# Reading a minibinder interface with a DNA methylase

The starting design is a 66-residue, three-helix minibinder that lays its first helix against a DNA methylase from Micrococcales. The target sequence may represent just one domain of the enzyme.

Target: MGDDPTDETEKTMANTTAEDLGLDPASGAADQLYGWFLASLLFGRPVQQSVAAATWRVLLKHGLTSPGRFADYDREGLRALLDEGHYARIDYVMTDELHAVMASVKREHGSVSELVKHATSRADLRATLLDWKGIGPKTTDIFLGEIPDRVIGSAVS

Starting design: SMLGAYLKFRFLMLLNKLNDALKARGLTFDMAEELAKRFEAYHAKGEYEKAIELLREMEEAIRELQ

Backbone model:
């Protein structure tokens, strides 16, 4: 089965990898897990992959390097960053999702690394992710697809 | 390049960590523009060993501030 440049958007969006962004979440490094989590939220929506990648870099450039940092921006401030990345049409929806999800990660786990490394199983981690408003199966599959079992629950002996 | 993309991600994360560490001590981050210019010059030319050395300097500075 060869690569076909006319393959549909669904396969292209499903084929975006952490490596394409210069990430290695399989290492288990906290920054890598966070970077991939943020990317997964952006790539989980029906936007062009170049737009999601550009927006991801805009958010990192502006100091959104951990869940707690999202509280530094009010709704319009965060929306303006998404607009800078051309994450249009769903920018208010994504703004509200980012604020809610990152607040939940910070409050309930402290960090994405702690969320992943203290999960009891892949199934439980998946259930936790899906329980957050705005995170659906696509975002969850993107995120978990790059995290091997050895990293999940690795802080629990 | 994948290495170039990785180094850019690491640079952004370290730049923000360094800024935070300086702010915690009541200091300003006067060198941020200089570091960004140095990194972008190395990255644009594919001089990745120099970019890696810059990242290590930044890591050391963060450690000394903590």

Near the beginning of helix 1, binder M2 rests on target E19, and binder Y6 on target G22. Binder F9 sits among target L23, D31, G35, W56 and L60, while binder M13 meets target D31 and T65. Binder N16 also touches T65 and hydrogen-bonds to the backbone of target L60. Salt bridges join binder R10 and K17 to target D31, and binder D20 to target R69.

Every structure here is modelled, and every verdict on binding is a prediction from those models rather than a measurement. Each round alters the working design, the highest-ranked sequence so far, and substitutions always refer to the binder.

## Round 1: A5H + D20E

A5H + D20E ranks far lower than the starting design. Binder A5 only grazes target L21 and G22, while binder D20 pairs with target R69. The variant cannot be placed reliably, so its contacts are unknown. Histidine may be too bulky, or the longer glutamate may misalign the salt bridge.

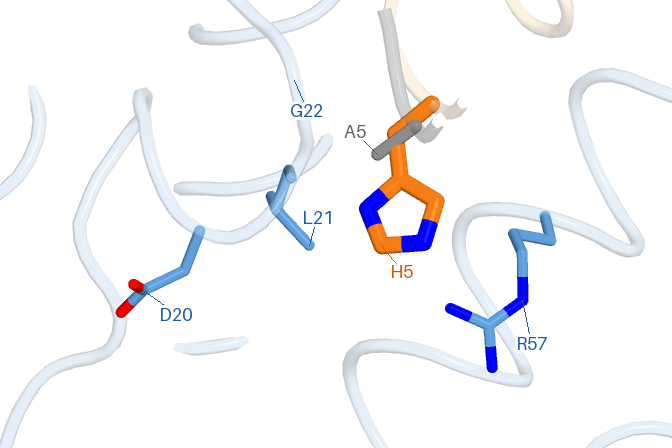
A5H beside target L21 and G22, with the old side chain gray, the new one orange and target residues blue. The close-ups each come from a single predicted structure, whose polar contacts are dashed; the text goes by what most predictions agree on, which may be fewer bonds.

## Round 2: M2I + F9L

With M2I + F9L, the design comes out far behind in the prediction. The substitutions replace the methionine against target E19 and the aromatic ring against target L23, W56 and L60, and no dependable binding mode emerges. Leucine is hydrophobic but may cover that patch less well than a flat ring, although M2I could share the blame.

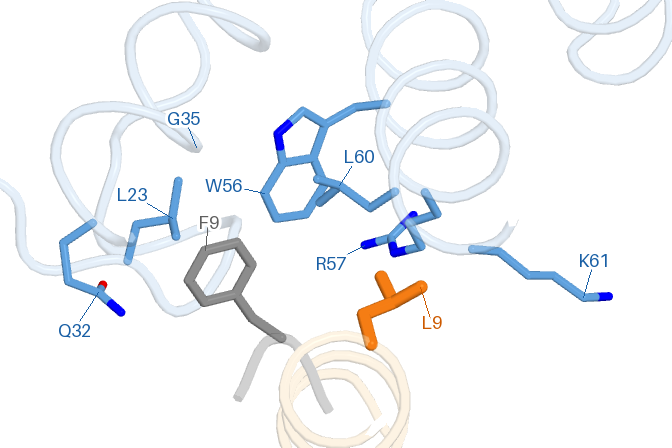
F9L among target residues including L23, G35, W56 and L60.

## Round 3: K8E

K8E ranks higher and becomes the working design. The original lysine, on helix 1, hardly reaches target R57 and shares its positive charge. Glutamate forms a salt bridge with that arginine, and binder L12 now settles against target L60. Complementary charge is the likely reason for the gain.

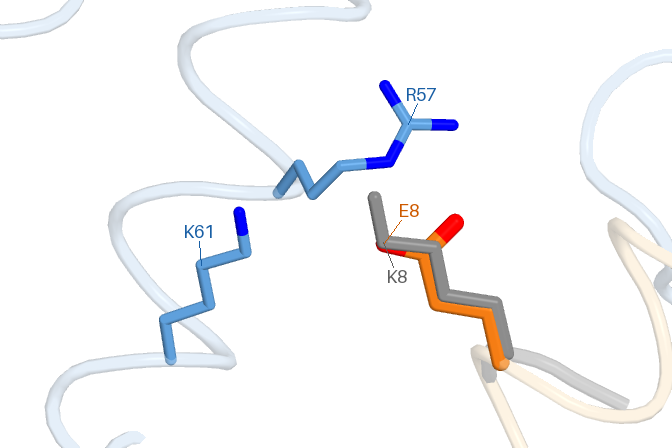
K8E with target R57 and K61.

## Round 4: F9Q

F9Q falls far behind the working design in the prediction. The phenylalanine it replaces contacts target L23, D31, Q32, G35, W56 and L60, whereas the glutamine variant has no trustworthy placement. A polar amide is probably a poor partner for the leucines and tryptophan lining this site.

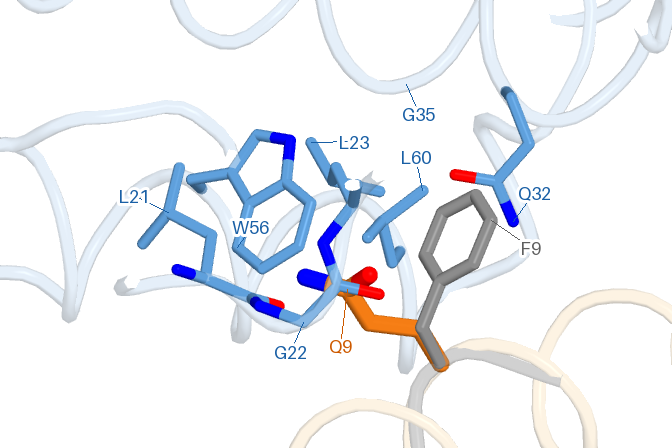
F9Q, overlaid on the earlier design's pose, with target L23, Q32, W56 and L60.

## Round 5: F9V

The prediction ranks F9V far lower. The model cannot settle on a position for the binder once the ring against target L23, W56 and L60 is gone. Valine is nonpolar but short, which suggests that this site needs reach and shape as well as hydrophobicity.

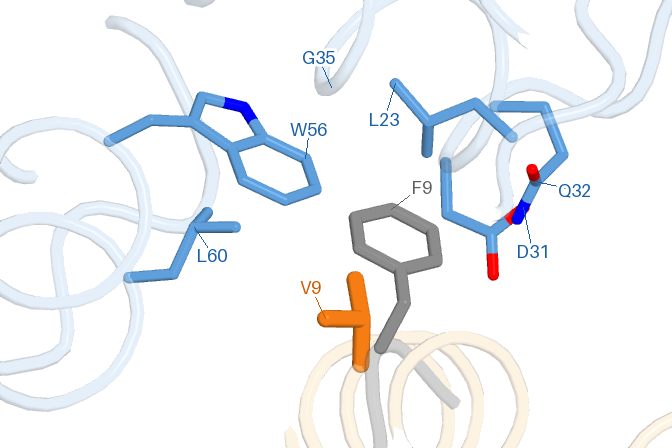
F9V with target L23, G35, W56 and L60.

## Round 6: F9K + M13S

F9K + M13S comes out far behind. Lysine brings a charge to the position facing target W56 and L60, and serine shortens the side chain that meets target D31 and T65. No reliable complex results. Losing F9 could be enough to explain this, so the effect of M13S remains unknown.

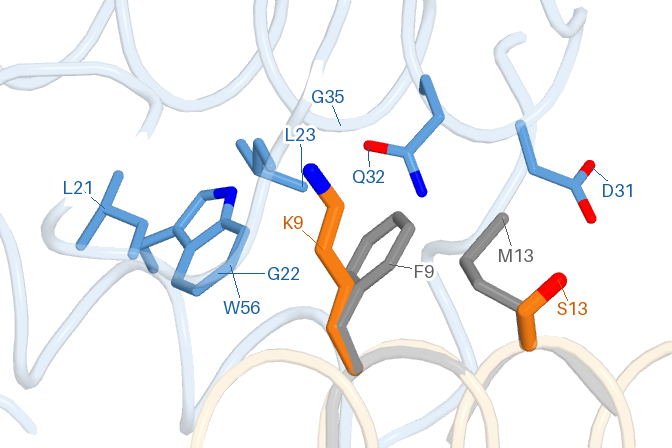
F9K + M13S, overlaid on the earlier design's pose, with target L23, D31, G35 and W56.

## Round 7: F9V + M13H

Together, F9V + M13H rank far lower, and K8E remains the only change carried forward. As with F9V alone, the binder's placement is too uncertain to interpret. Histidine in place of the methionine beside target D31 and T65 evidently does not compensate for the missing ring.

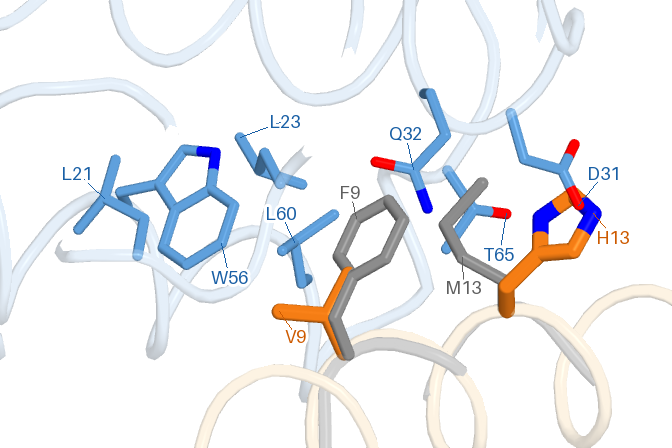
F9V + M13H, overlaid on the earlier design's pose, with target D31, W56, L60 and T65.

## Round 8: Y6K + N19R

Y6K + N19R comes out far ahead in the prediction, and both substitutions join the working design. Binder Y6 by now only brushes target G22 and Q32, whereas lysine lies against G22. Farther along helix 1, N19 has no consistent partner, but the longer arginine hydrogen-bonds to the backbone of target K61.

Other contacts shift too. Binder A5 closes onto target L21, and binder E40, on helix 2, forms a salt bridge with target K61. Binder M13 and K17 both let go of target D31. The helix may be better seated at both ends, but neither substitution can be credited alone.

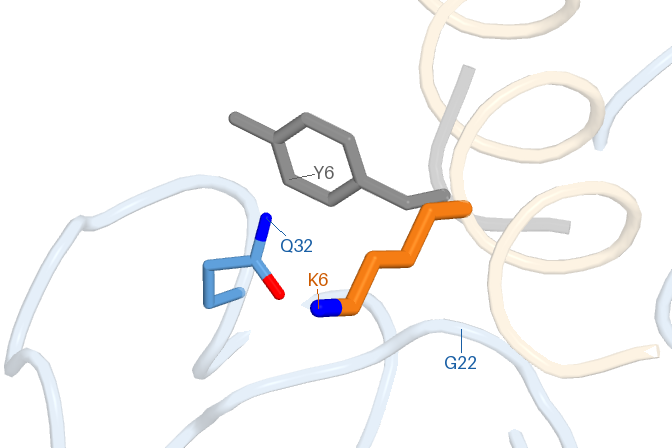
Y6K with target G22 and Q32.

## Round 9: D20Q + E40W

D20Q + E40W ranks lower and is set aside. Binder D20 and E40 form salt bridges with target R69 and K61, respectively. Neutral glutamine only skims R69, and tryptophan finds no lasting contact. Binder R19 also loses its backbone hydrogen bond. Binder F9 gains contact with target Q32, and binder M13 with target D31, but this apparently cannot offset the lost polar interactions.

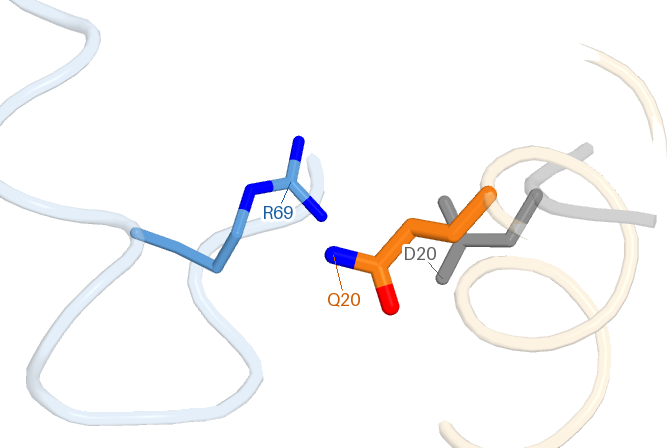
D20Q with target R69.

## Round 10: F9I

F9I lands far behind the working design. Isoleucine still touches target W56 and L60 but gives up target L23, D31 and G35. Binder A5, L12 and R19 lose their respective contacts with target L21, R57 and K61, although binder R10 and M13 regain target D31. The smaller, branched side chain seems to fill only part of the site, perhaps shifting the whole helix.

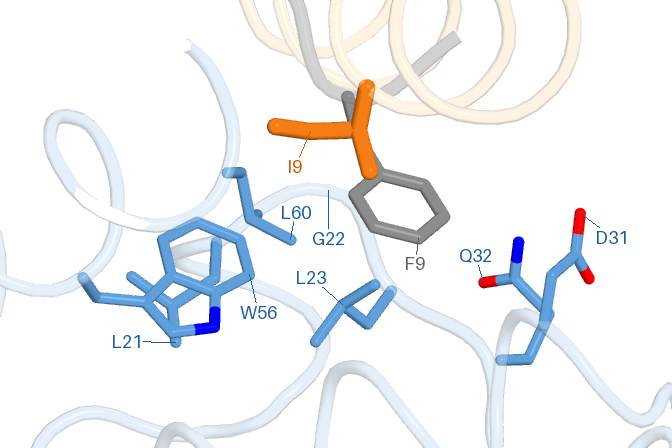
F9I with target L23, D31, W56 and L60.

## Round 11: A5N + F9L

The pair A5N + F9L ranks far lower. In the working design, binder A5 fits against target L21, near the patch occupied by binder F9. The variant yields no credible arrangement. Asparagine may crowd the alanine's spot, and leucine may underfill the ring's, but their effects cannot be separated.

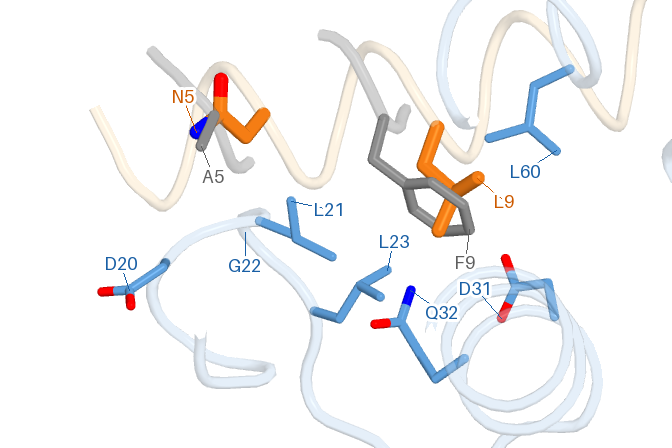
A5N + F9L with target L21, G22, L23 and L60.

## Round 12: E8Y + N16T

E8Y + N16T ranks higher, and both substitutions are carried forward. Tyrosine gives up the salt bridge to target R57 but stays against that residue and also reaches target P5. Threonine keeps asparagine's contact with target G63 and T65 while losing its hydrogen bonds to the backbone of target L60 and G63.

Aromatic rings often sit well against proline and arginine, so broader packing may outweigh the lost polar bonds. This round does not show which substitution supplies the gain.

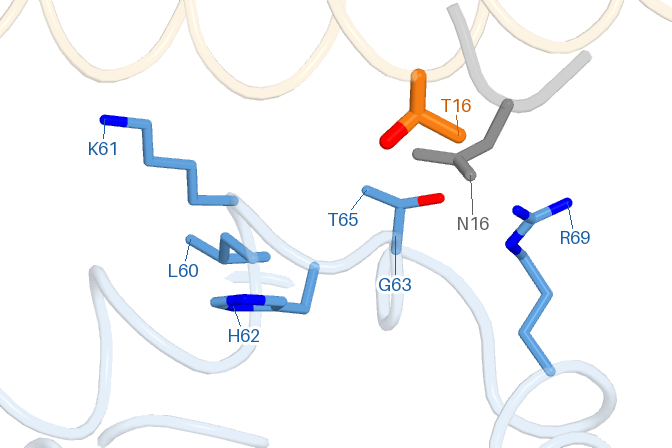
N16T with target L60, G63 and T65.

## Round 13: Y8K

Y8K comes out behind in the prediction, so tyrosine stays. Lysine still lies along target R57, but it puts like charges close together and no longer touches target P5. The salt bridge from binder E40 to target K61 also disappears. Repulsion and lost packing plausibly explain why lysine trails here, consistent with round 3.

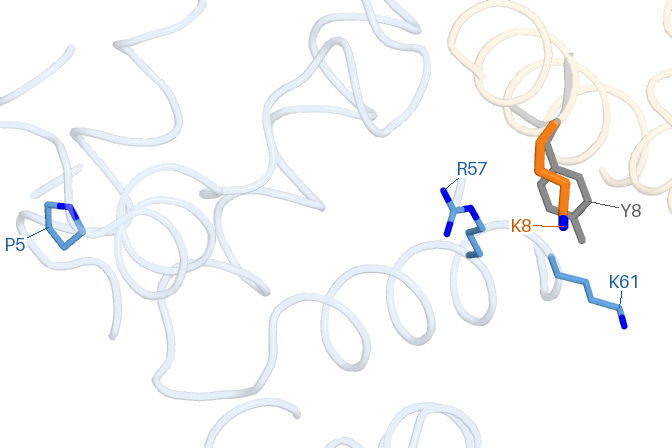
Y8K with target P5, R57 and K61.

## Round 14: K6T

K6T ranks about level with the working design, which keeps its lysine. Threonine makes only glancing contact with target G22, where lysine rests more fully. That contact seems to matter little, hinting that the gain in round 8 owes more to N19R or to removing tyrosine than to lysine itself.

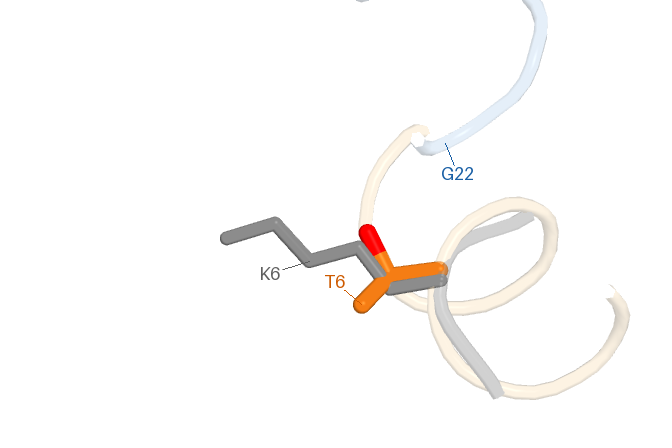
K6T with target G22.

## Round 15: L12W + D20V

L12W + D20V puts the design far behind. Binder L12 spans target R57, L60 and K61, and tryptophan, despite its size, loses R57. Valine cannot form the salt bridge to target R69. Binder T16 also leaves target G63, and binder R19 loses its hydrogen bond, although binder Y8 gains one to the backbone of target R57. Excess bulk, lost charge or both may be responsible.

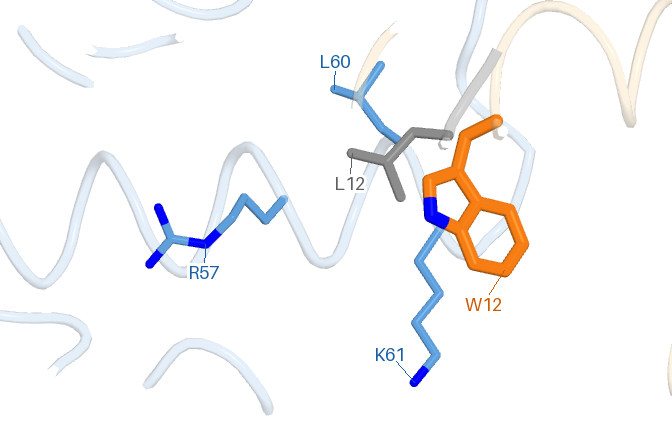
L12W with target R57, L60 and K61.

## Round 16: T16M

T16M ranks far lower. Methionine touches target G63 and T65 just as threonine does, so the local contacts do not explain the drop. Elsewhere, binder A5 loses target L21 and binder Y8 and L12 lose target R57, while binder K17 regains its salt bridge to target D31. The longer side chain may lever the helix out of position.

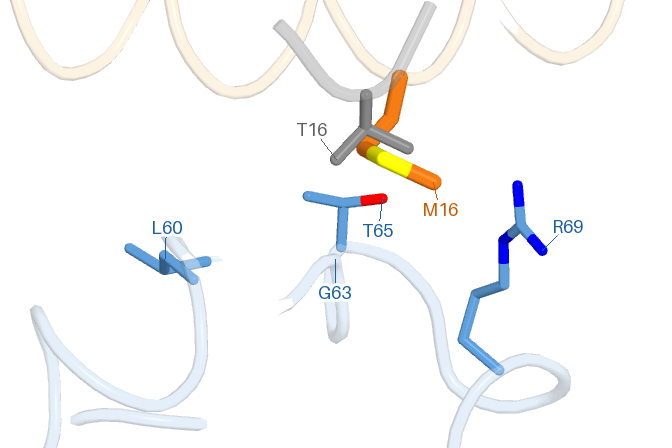
T16M with target L60, G63, T65 and R69.

## The final design

The best design overall is the one from round 12: SMLGAKLYFRFLMLLTKLRDALKARGLTFDMAEELAKRFEAYHAKGEYEKAIELLREMEEAIRELQ

It differs from the start by Y6K + K8Y + N16T + N19R and ranks far higher, with a confidently predicted interface. Helix 1 supplies most of the contacts. Beyond it, binder S1 and Y48 hydrogen-bond to target D3, binder H43 rests on target P5, and binder E40 pairs with target K61.

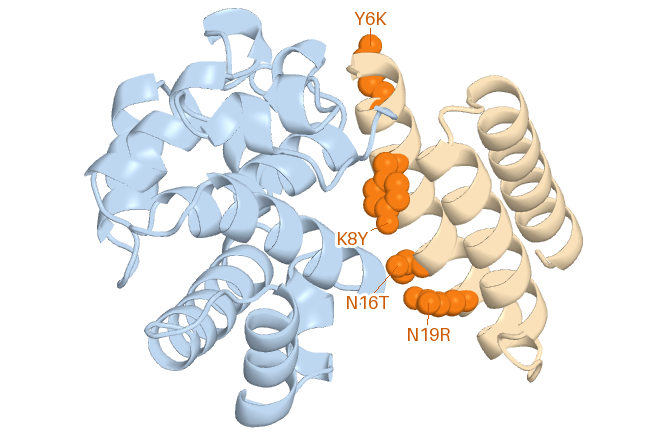
The final complex, with the target pale blue, the binder pale orange and side chains that differ from the start as orange spheres.

## What this target wants from a binder

Most clearly, the predictions favor phenylalanine at binder position 9, against target L23, W56 and L60. Every replacement tried, whether aliphatic, polar or charged, appears in a variant that ranks far lower. Other aromatics are untested.

At binder position 8, they favor tyrosine or glutamate over lysine beside target R57. At position 16, a compact residue such as threonine suits target G63 and T65, and methionine is best avoided. Position 6 accepts lysine or threonine about equally.

Evidence from paired substitutions is less certain, but it favors a small alanine at binder position 5, leucine over tryptophan at 12, and arginine at 19 to reach the backbone of target K61. It also favors keeping acidic side chains at binder positions 20 and 40, opposite target R69 and K61.